# Editing a minibinder against a Malassezia ferroxidase

The starting design was a 69-residue helical minibinder that lay across an acidic helix and a neighboring strand of its target, a ferroxidase from Malassezia.

Target sequence: MGVAPRSRHMVPARAAHTTPVWAKGAAFSTPTYRAGELRMVDYHRMIDHSLDTLTSQLEELMETQDIDALEEKAPQGSEEGEWDVEYATGVINVRLGSYGTYVINKQPPTQQLWLSSPTSGPKRFDYDTDKGVWFTYRDGELFLFHELLSRELSAVFDTPLSLHL

Starting design: VKFTKEERLLLFRLKRAMGYLVRRGEATREVLEGLARESAKRYGPNVREAAREAAEKYVQMAEAERAAQ

Predicted complex (target, then binder):
Amino acid sequence: MGVAPRSRHMVPARAAHTTPVWAKGAAFSTPTYRAGELRMVDYHRMIDHSLDTLTSQLEELMETQDIDALEEKAPQGSEEGEWDVEYATGVINVRLGSYGTYVINKQPPTQQLWLSSPTSGPKRFDYDTDKGVWFTYRDGELFLFHELLSRELSAVFDTPLSLHL
Amino acid sequence: VKFTKEERLLLFRLKRAMGYLVRRGEATREVLEGLARESAKRYGPNVREAAREAAEKYVQMAEAERAAQ
């Protein structure tokens, strides 16, 4: 009759192929994410702040990391490219050379944050106003934007990253 | 064209400064072109050309920001 231990953090998609201890009976404590209602002006303020905050973190990361070393480790056959971060008109372009390009943009008609990942493809996130996070369910699996991007970029930069919005 | 580590960092910091100005609504062609010239003036022609190209790109971004408001 044991109840699996609870976790305060959602289990990311990548961790789902390992059986976490909390999954063995913690169903009552699993958080549910839901899209909040926003006035359009509030959506713009929140998404613009999120993208600006993210841009600043990406710029710092790009400035402090050894890009030449990362390109030496890049997958065989990948074509070298530029490394930079550009943010304008609600769109962040993150070019990571041989590792590909991330595009992160606002989508006002659906009040979403859209991601194009060279690793995991496109995802469209809703905002949970109570929990203060961008989230999506894809094929029944939960993704938190900050966790997904942190995990993918940690792999690119070969160092643990914890991005916040 | 390949840049040295120092040249790449200079160009990245220049672009970061330009992006900051665009987001604050403080970017004009004169300001961005001046910043590019001053930042790259002690470097070779490839760096100076890259800086000029960055300034033109950020001018276009600033114009797009104004049009979207």
């Amino acid at each position: 009759m044991g109840v699996a231990p609870r976790s305060r953090h959602m289990v990311p998609a990548r961790a789902a192929h390992t059986t976490p201890v909390w999954a063995k009976g913690a169903a009552f404590s699993t958080p549910t994410y839901r899209a909040g209602e926003l006035r359009m002006v509030d959506y713009h303020r929140m998404i613009d702040h999120s993208l600006d905050t993210l841009t600043s973190q990406l710029e710092e990361l790009m400035e402090t990391q050894d890009i030449d070393a990362l390109e030496e480790k890049a997958p065989q056959g990948s074509e070298e490219g530029e490394w930079d971060v550009e943010y304008a008109t609600g769109v962040i372009n993150v070019r990571l050379g041989s590792y590909g390009t991330y595009v992160i943009n606002k989508q006002p008609p659906t009040q979403q944050l859209w991601l194009s990942s060279p690793t995991s493809g496109p995802k469209r996130f809703d905002y949970d106003t109570d929990k203060g996070v961008w989230f999506t369910y894809r094929d029944g699996e939960l993704f938190l934007f900050h966790e997904l991007l942190s995990r993918e970029l940690s792999a690119v930069f070969d160092t643990p990253l914890s991005l916040h919005l | 064209v390949k840049f040295t580590k120092e040249e790449r960092l200079l160009l990245f910091r220049l672009k970061r400064a330009m992006g900051y100005l665009v987001r604050r609504g403080e970017a004009t062609r004169e300001v961005l072109e001046g910043l590019a010239r001053e930042s790259a003036k002690r470097y070779g022609p490839n760096v100076r050309e890259a800086a000029r190209e960055a300034a033109e790109k950020y001018v276009q971004m600033a114009e797009a920001e104004r049009a979207a408001q």

From the binder's first helix, Arg8, Arg13, Lys15, Arg16 and Arg23 formed salt bridges with target carboxylates, while Phe12 rested against target Glu59, Met62 and Glu63. From its third helix, Lys57, Met61 and Glu65 met the target between Glu86 and Thr89.

All structures and outcomes here are model predictions, and experiments might show different effects. Each step edited the binder and was compared with the template, the best design up to that point.

## Step 1. L9I, R23K, E65L

This variant ranked far lower, with no reliable pose. In the template, binder Leu9 touched target Glu63, Arg23 paired with target Asp52 and Glu59, and Glu65 hydrogen-bonded to the backbone of target Thr89. Leucine's side chain cannot make that bond, and lysine offers fewer hydrogen-bond donors than arginine. Either could have mattered.

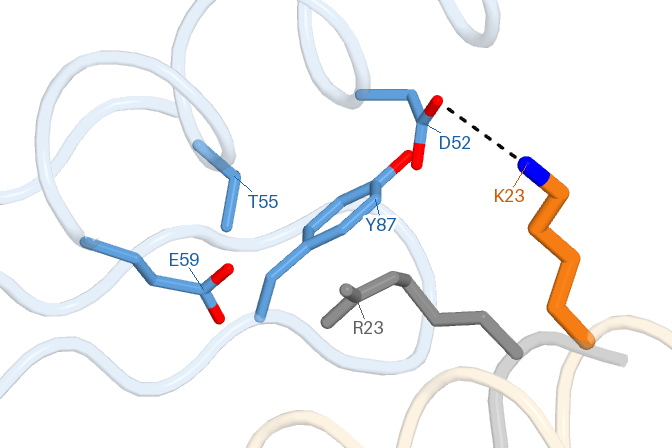
R23K beside target Asp52, Glu59 and Tyr87, with the old side chain gray, the new one orange and target residues blue. The close-ups each come from a single predicted structure, whose polar contacts are dashed; the description keeps to bonds found in a majority of the models.

## Step 2. K2E, R16Y, R23K

These edits were predicted to destabilize the complex severely, leaving its arrangement uncertain. Binder Lys2 had no lasting contact, but Arg16 had bridged target Glu59 and Glu63. Tyrosine lacks the charge for that role, although the repeated R23K may also have contributed.

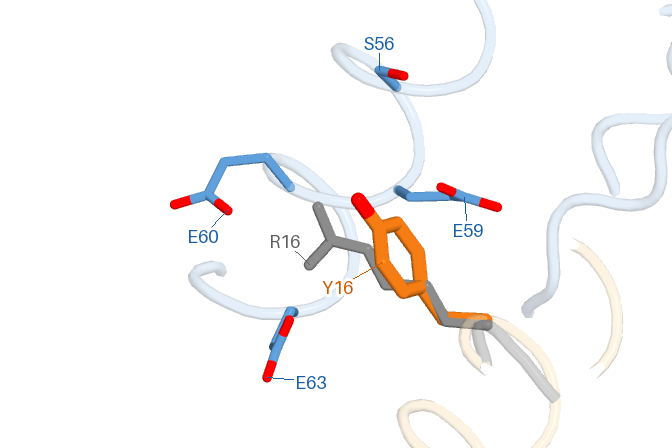
R16Y laid onto the template's pose, near target Glu59, Glu60 and Glu63.

## Step 3. L9F, F12L

The result was expected to be a weaker binder. Binder Phe9 only grazed target Glu63, and Leu12 kept Met62 but lost the target's Glu59 and Glu63. Leucine probably covered less of this surface than the ring had.

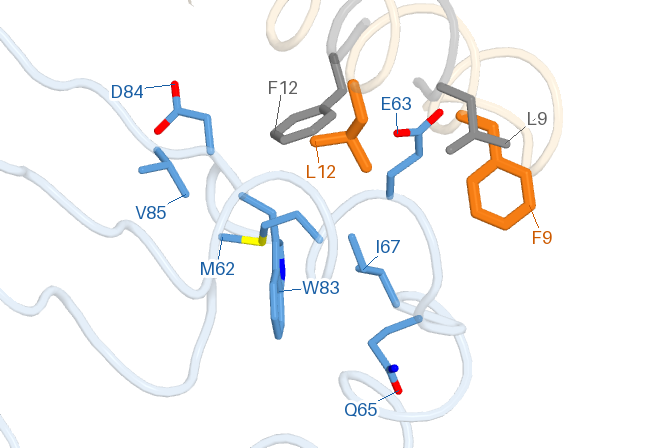
F12L and L9F with target residues including Met62, Glu63 and Ile67.

## Step 4. R8H, Y58F

The ranking fell sharply, and no dependable pose emerged. Binder Arg8 had laid its chain against target Ile67 and its charge against Asp68, a double role poorly suited to short, mostly neutral histidine. Binder Tyr58 had only brushed the target strand, making R8H the likelier cause.

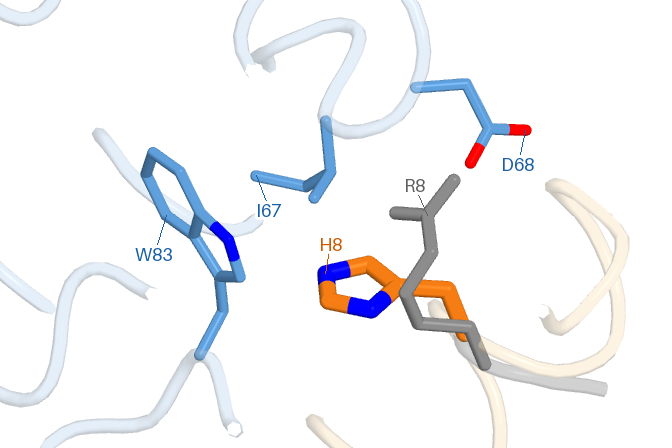
R8H beside target Ile67, Asp68 and Trp83.

## Step 5. L9Q, Y20D, M61I

Together these edits were predicted to stabilize the complex, and the variant became the template. Binder Ile61 kept target Glu86 and Ala88 but lost Tyr87, while Gln9 only skimmed target Glu63. Binder Asp20 brought a like charge near target Glu59, and Arg23 lost its bridge to target Asp52. The contacts did not explain the gain.

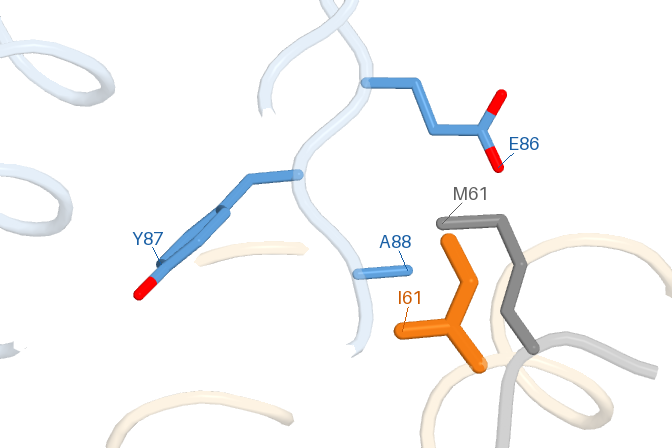
M61I against target Glu86, Tyr87 and Ala88.

## Step 6. R8H, R16E

A much weaker binder was expected, and it could not be placed with confidence. R8H again removed the partner of target Asp68. R16E put a negative charge where arginine had paired with target Glu60 and Glu63, probably turning attraction into repulsion.

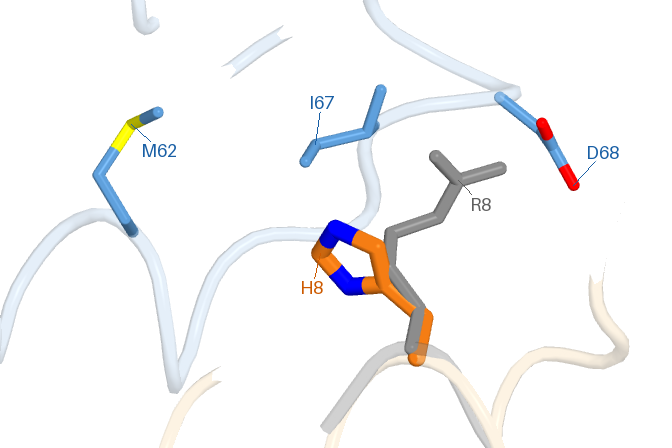
R8H laid onto the template's pose, near target Met62, Ile67 and Asp68.

## Step 7. K5N, R16I, E65N

This design ranked lower and adopted a different pose. Binder Ile16 lay against target Thr119, Glu152 and Ala155, away from the acidic helix. Binder Asn5 bonded to the backbone of target Pro75, and Asn65 lost the bond to target Thr89. Arg16 may have helped specify the original site.

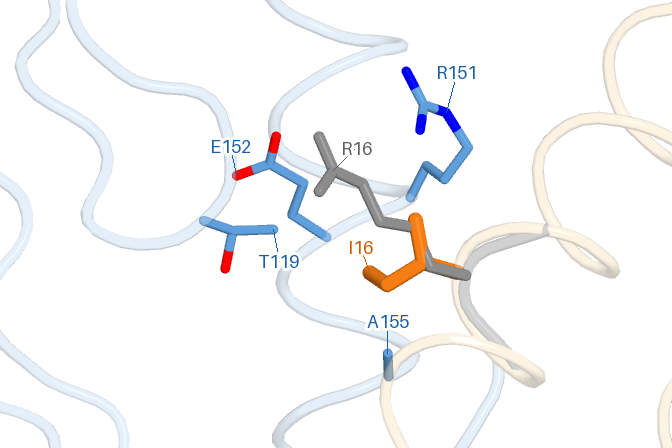
R16I with the old binder laid onto the new pose, near target Thr119, Glu152 and Ala155.

## Step 8. K5A, R8Q, Y58N

Strong destabilization of the complex was predicted. Binder Gln8 scarcely reached target Ile67 and made no salt bridge with Asp68. Binder positions 5 and 58 lost only marginal contacts, though Lys57 also lost a bridge to target Asp84. Like the histidine variants, this suggested that position 8 needed length and charge.

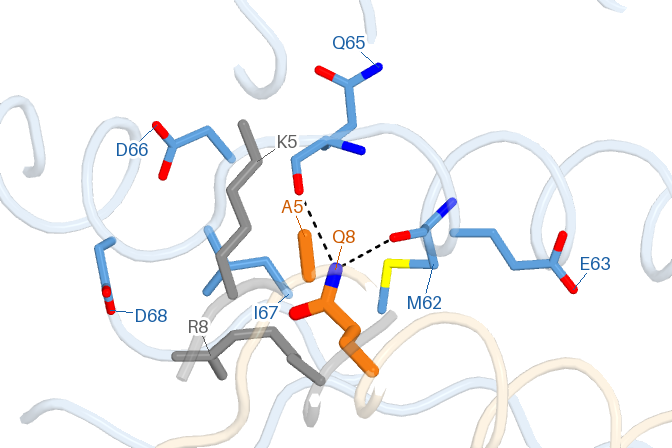
R8Q and K5A near target Asp66, Ile67 and Asp68.

## Step 9. E63Q, E65D

The variant was expected to be a stronger binder and was carried forward. Binder Asp65 preserved the hydrogen bond to the backbone of target Thr89 with a shorter, less flexible side chain. Binder position 63 made no steady contact before or after, but removing its charge may have eased repulsion from the acidic target.

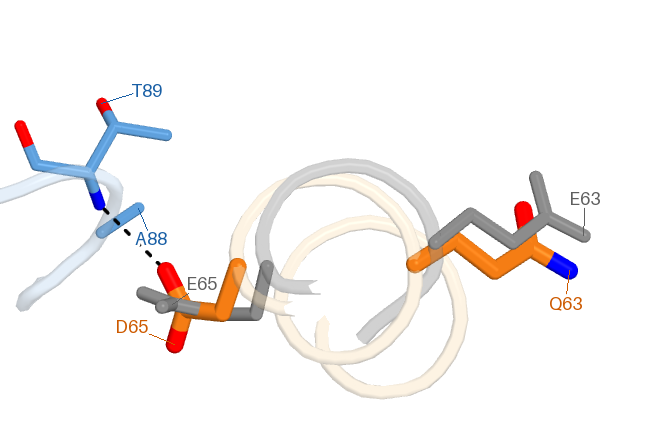
E65D and E63Q, with target Ala88 and Thr89.

## Step 10. A17L, L21A

This pair ranked higher and entered the template. Neither binder position had a persistent target contact before or after, so contacts offered no explanation. Moving bulk along the first helix may have improved the binder's own packing.

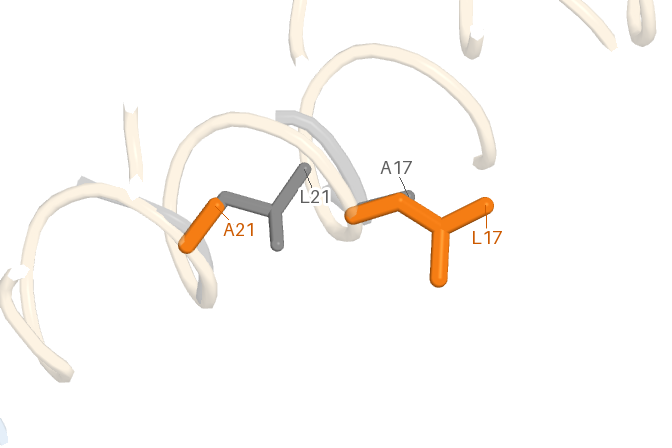
A17L and L21A, with no target residue close enough to be drawn.

## Step 11. K5F, F12L

The edits were predicted to destabilize the complex greatly. In this template, binder Phe12 nestled among target Met62, Glu63, Ile67 and Trp83, whereas Leu12 reached only Met62. Binder Phe5 touched target Asp66 but could not replace the salt bridge Lys5 now made there. New bonds from binder Lys15 to target Glu82, and from Tyr58 to the target backbone at Val85, evidently did not compensate.

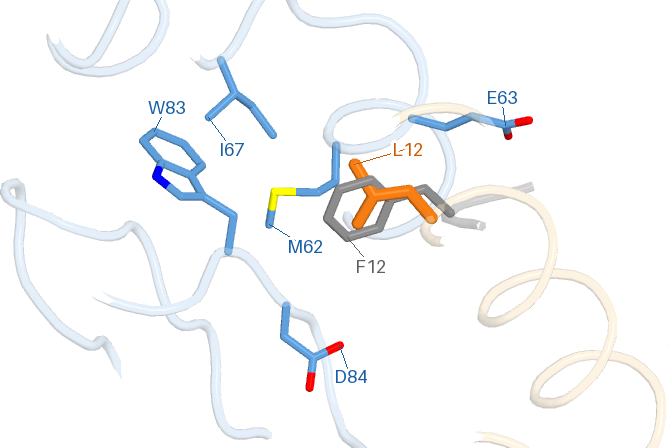
F12L among target Met62, Glu63, Ile67 and Trp83.

## Step 12. F12W, I61V

The design ranked far below the template. Binder Trp12 gained target Asp84 and Val85 but lost Ile67, while the smaller Val61 kept target Ala88 and lost Glu86. The larger ring may have fitted poorly despite its wider reach, though the valine could share the blame.

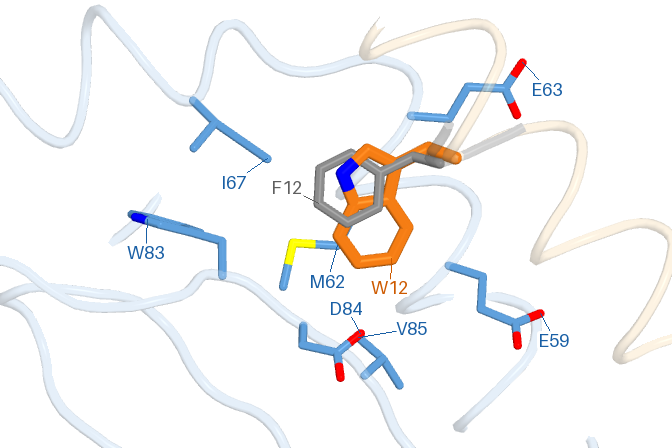
F12W among target Met62, Ile67, Trp83, Asp84 and Val85.

## Step 13. Q9N, F12Y, K15D

This was expected to be a far weaker binder, with no trustworthy pose. K15D replaced the partner of target Asp84 with a like charge, and F12Y added a hydroxyl at a largely nonpolar patch. Both were plausible liabilities, whereas binder Gln9 had made only glancing contacts.

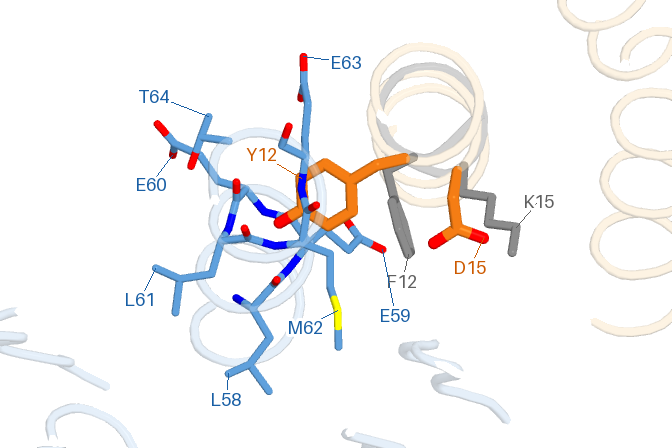
F12Y and K15D laid onto the template's pose, near target Glu59, Met62 and Glu63.

## Step 14. K2H, F12I, R23S

The variant ranked lower, and its pose shifted. Binder Ile12 touched target Glu59 and Met62 but left Glu63, Ile67 and Trp83. Binder Ser23 lost arginine's bridge to target Glu59, and His2 lost a faint contact. Binder Lys15 gained a bridge to target Glu86, but those from Lys5 to target Asp66 and Arg16 to target Glu63 disappeared. The smaller side chains probably held the helix less precisely.

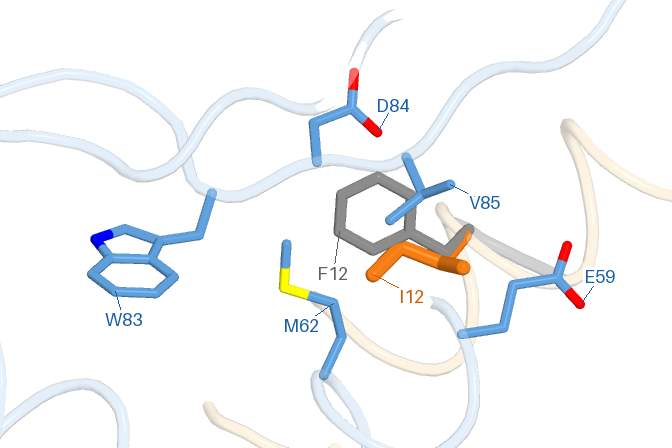
F12I with the old binder laid onto the new pose, near target Glu59, Met62 and Trp83.

## Step 15. F12V, R23K, Y58D

A large loss of complex stability was predicted, and the pose was unresolved. Valine was probably too small to span target Met62, Ile67 and Trp83. Binder Asp58 added negative charge where tyrosine had brushed target Glu59, and R23K again confounded the comparison.

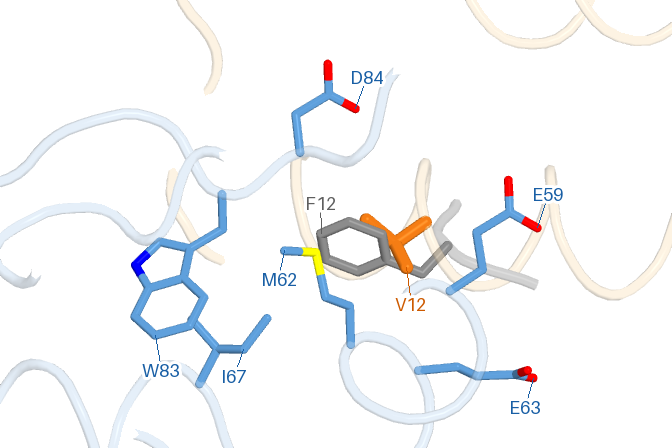
F12V near target Met62, Ile67 and Trp83.

## Step 16. T4S, K5R

The ranking was essentially unchanged, and the template stayed. Binder Arg5 kept the salt bridge to target Asp66 and packed against it too, suggesting that either positive side chain served. Binder position 4 remained without steady contact.

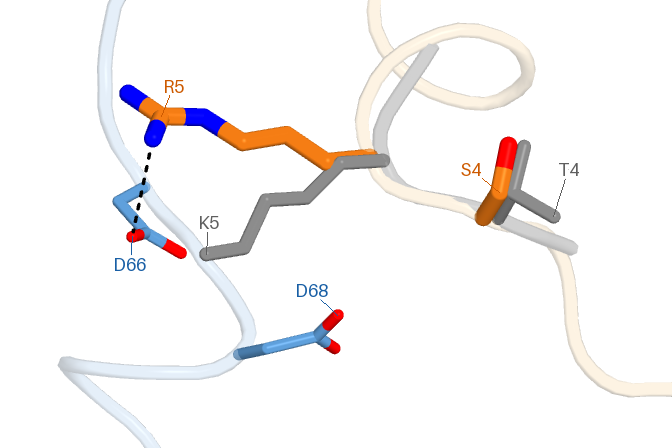
K5R and T4S, with target Asp66 and Asp68.

## Step 17. R13K, R23L

The design was expected to be a much weaker binder and lacked a credible pose. Binder Arg13 had leaned on target Glu63, while Arg23 lay along target Asp52 and Ser56 and paired with Glu59. Leucine could not supply that charge, although R13K was not tested separately.

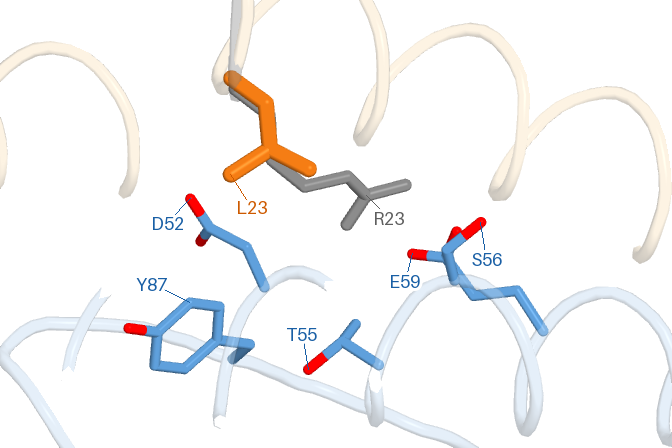
R23L laid onto the template's pose, near target Asp52, Ser56 and Glu59.

## What the target wanted

The best design was the template from step 10, carrying L9Q, A17L, Y20D, L21A, M61I, E63Q and E65D. It ranked far above the start, with a confidently predicted interface.

Final design: VKFTKEERQLLFRLKRLMGDAVRRGEATREVLEGLARESAKRYGPNVREAAREAAEKYVQIAQADRAAQ

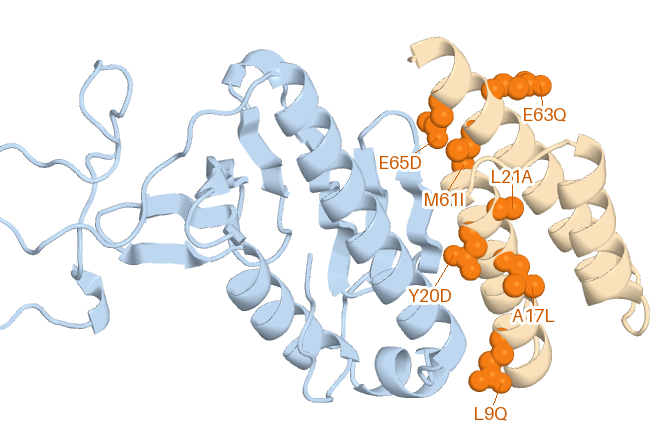
The final complex, with the target pale blue, the binder pale orange and side chains that differ from the start as orange spheres.

The predictions favored a first helix with positive side chains around a phenylalanine. Binder Phe12 covered target Met62, Ile67 and Trp83, and every variant with a smaller, larger or more polar replacement ranked lower. Arginine was favored at binder positions 8, 16 and 23, facing target Asp68, Glu63 and Glu59 respectively. Lysine or arginine suited binder position 5 opposite target Asp66, while binder Lys15 and Lys57 paired with target Asp84, and Lys57 also with Glu86.

On the third helix, the favored design had binder Ile61 against target Glu86 and Ala88, and Asp65 bonding to the target backbone at Thr89. The predictions argued against shrinking the ring at position 12, or shortening, neutralizing or reversing the charged side chains that reached the target's acids. Because edits always came in groups, these preferences remained inferences, best supported at positions changed repeatedly.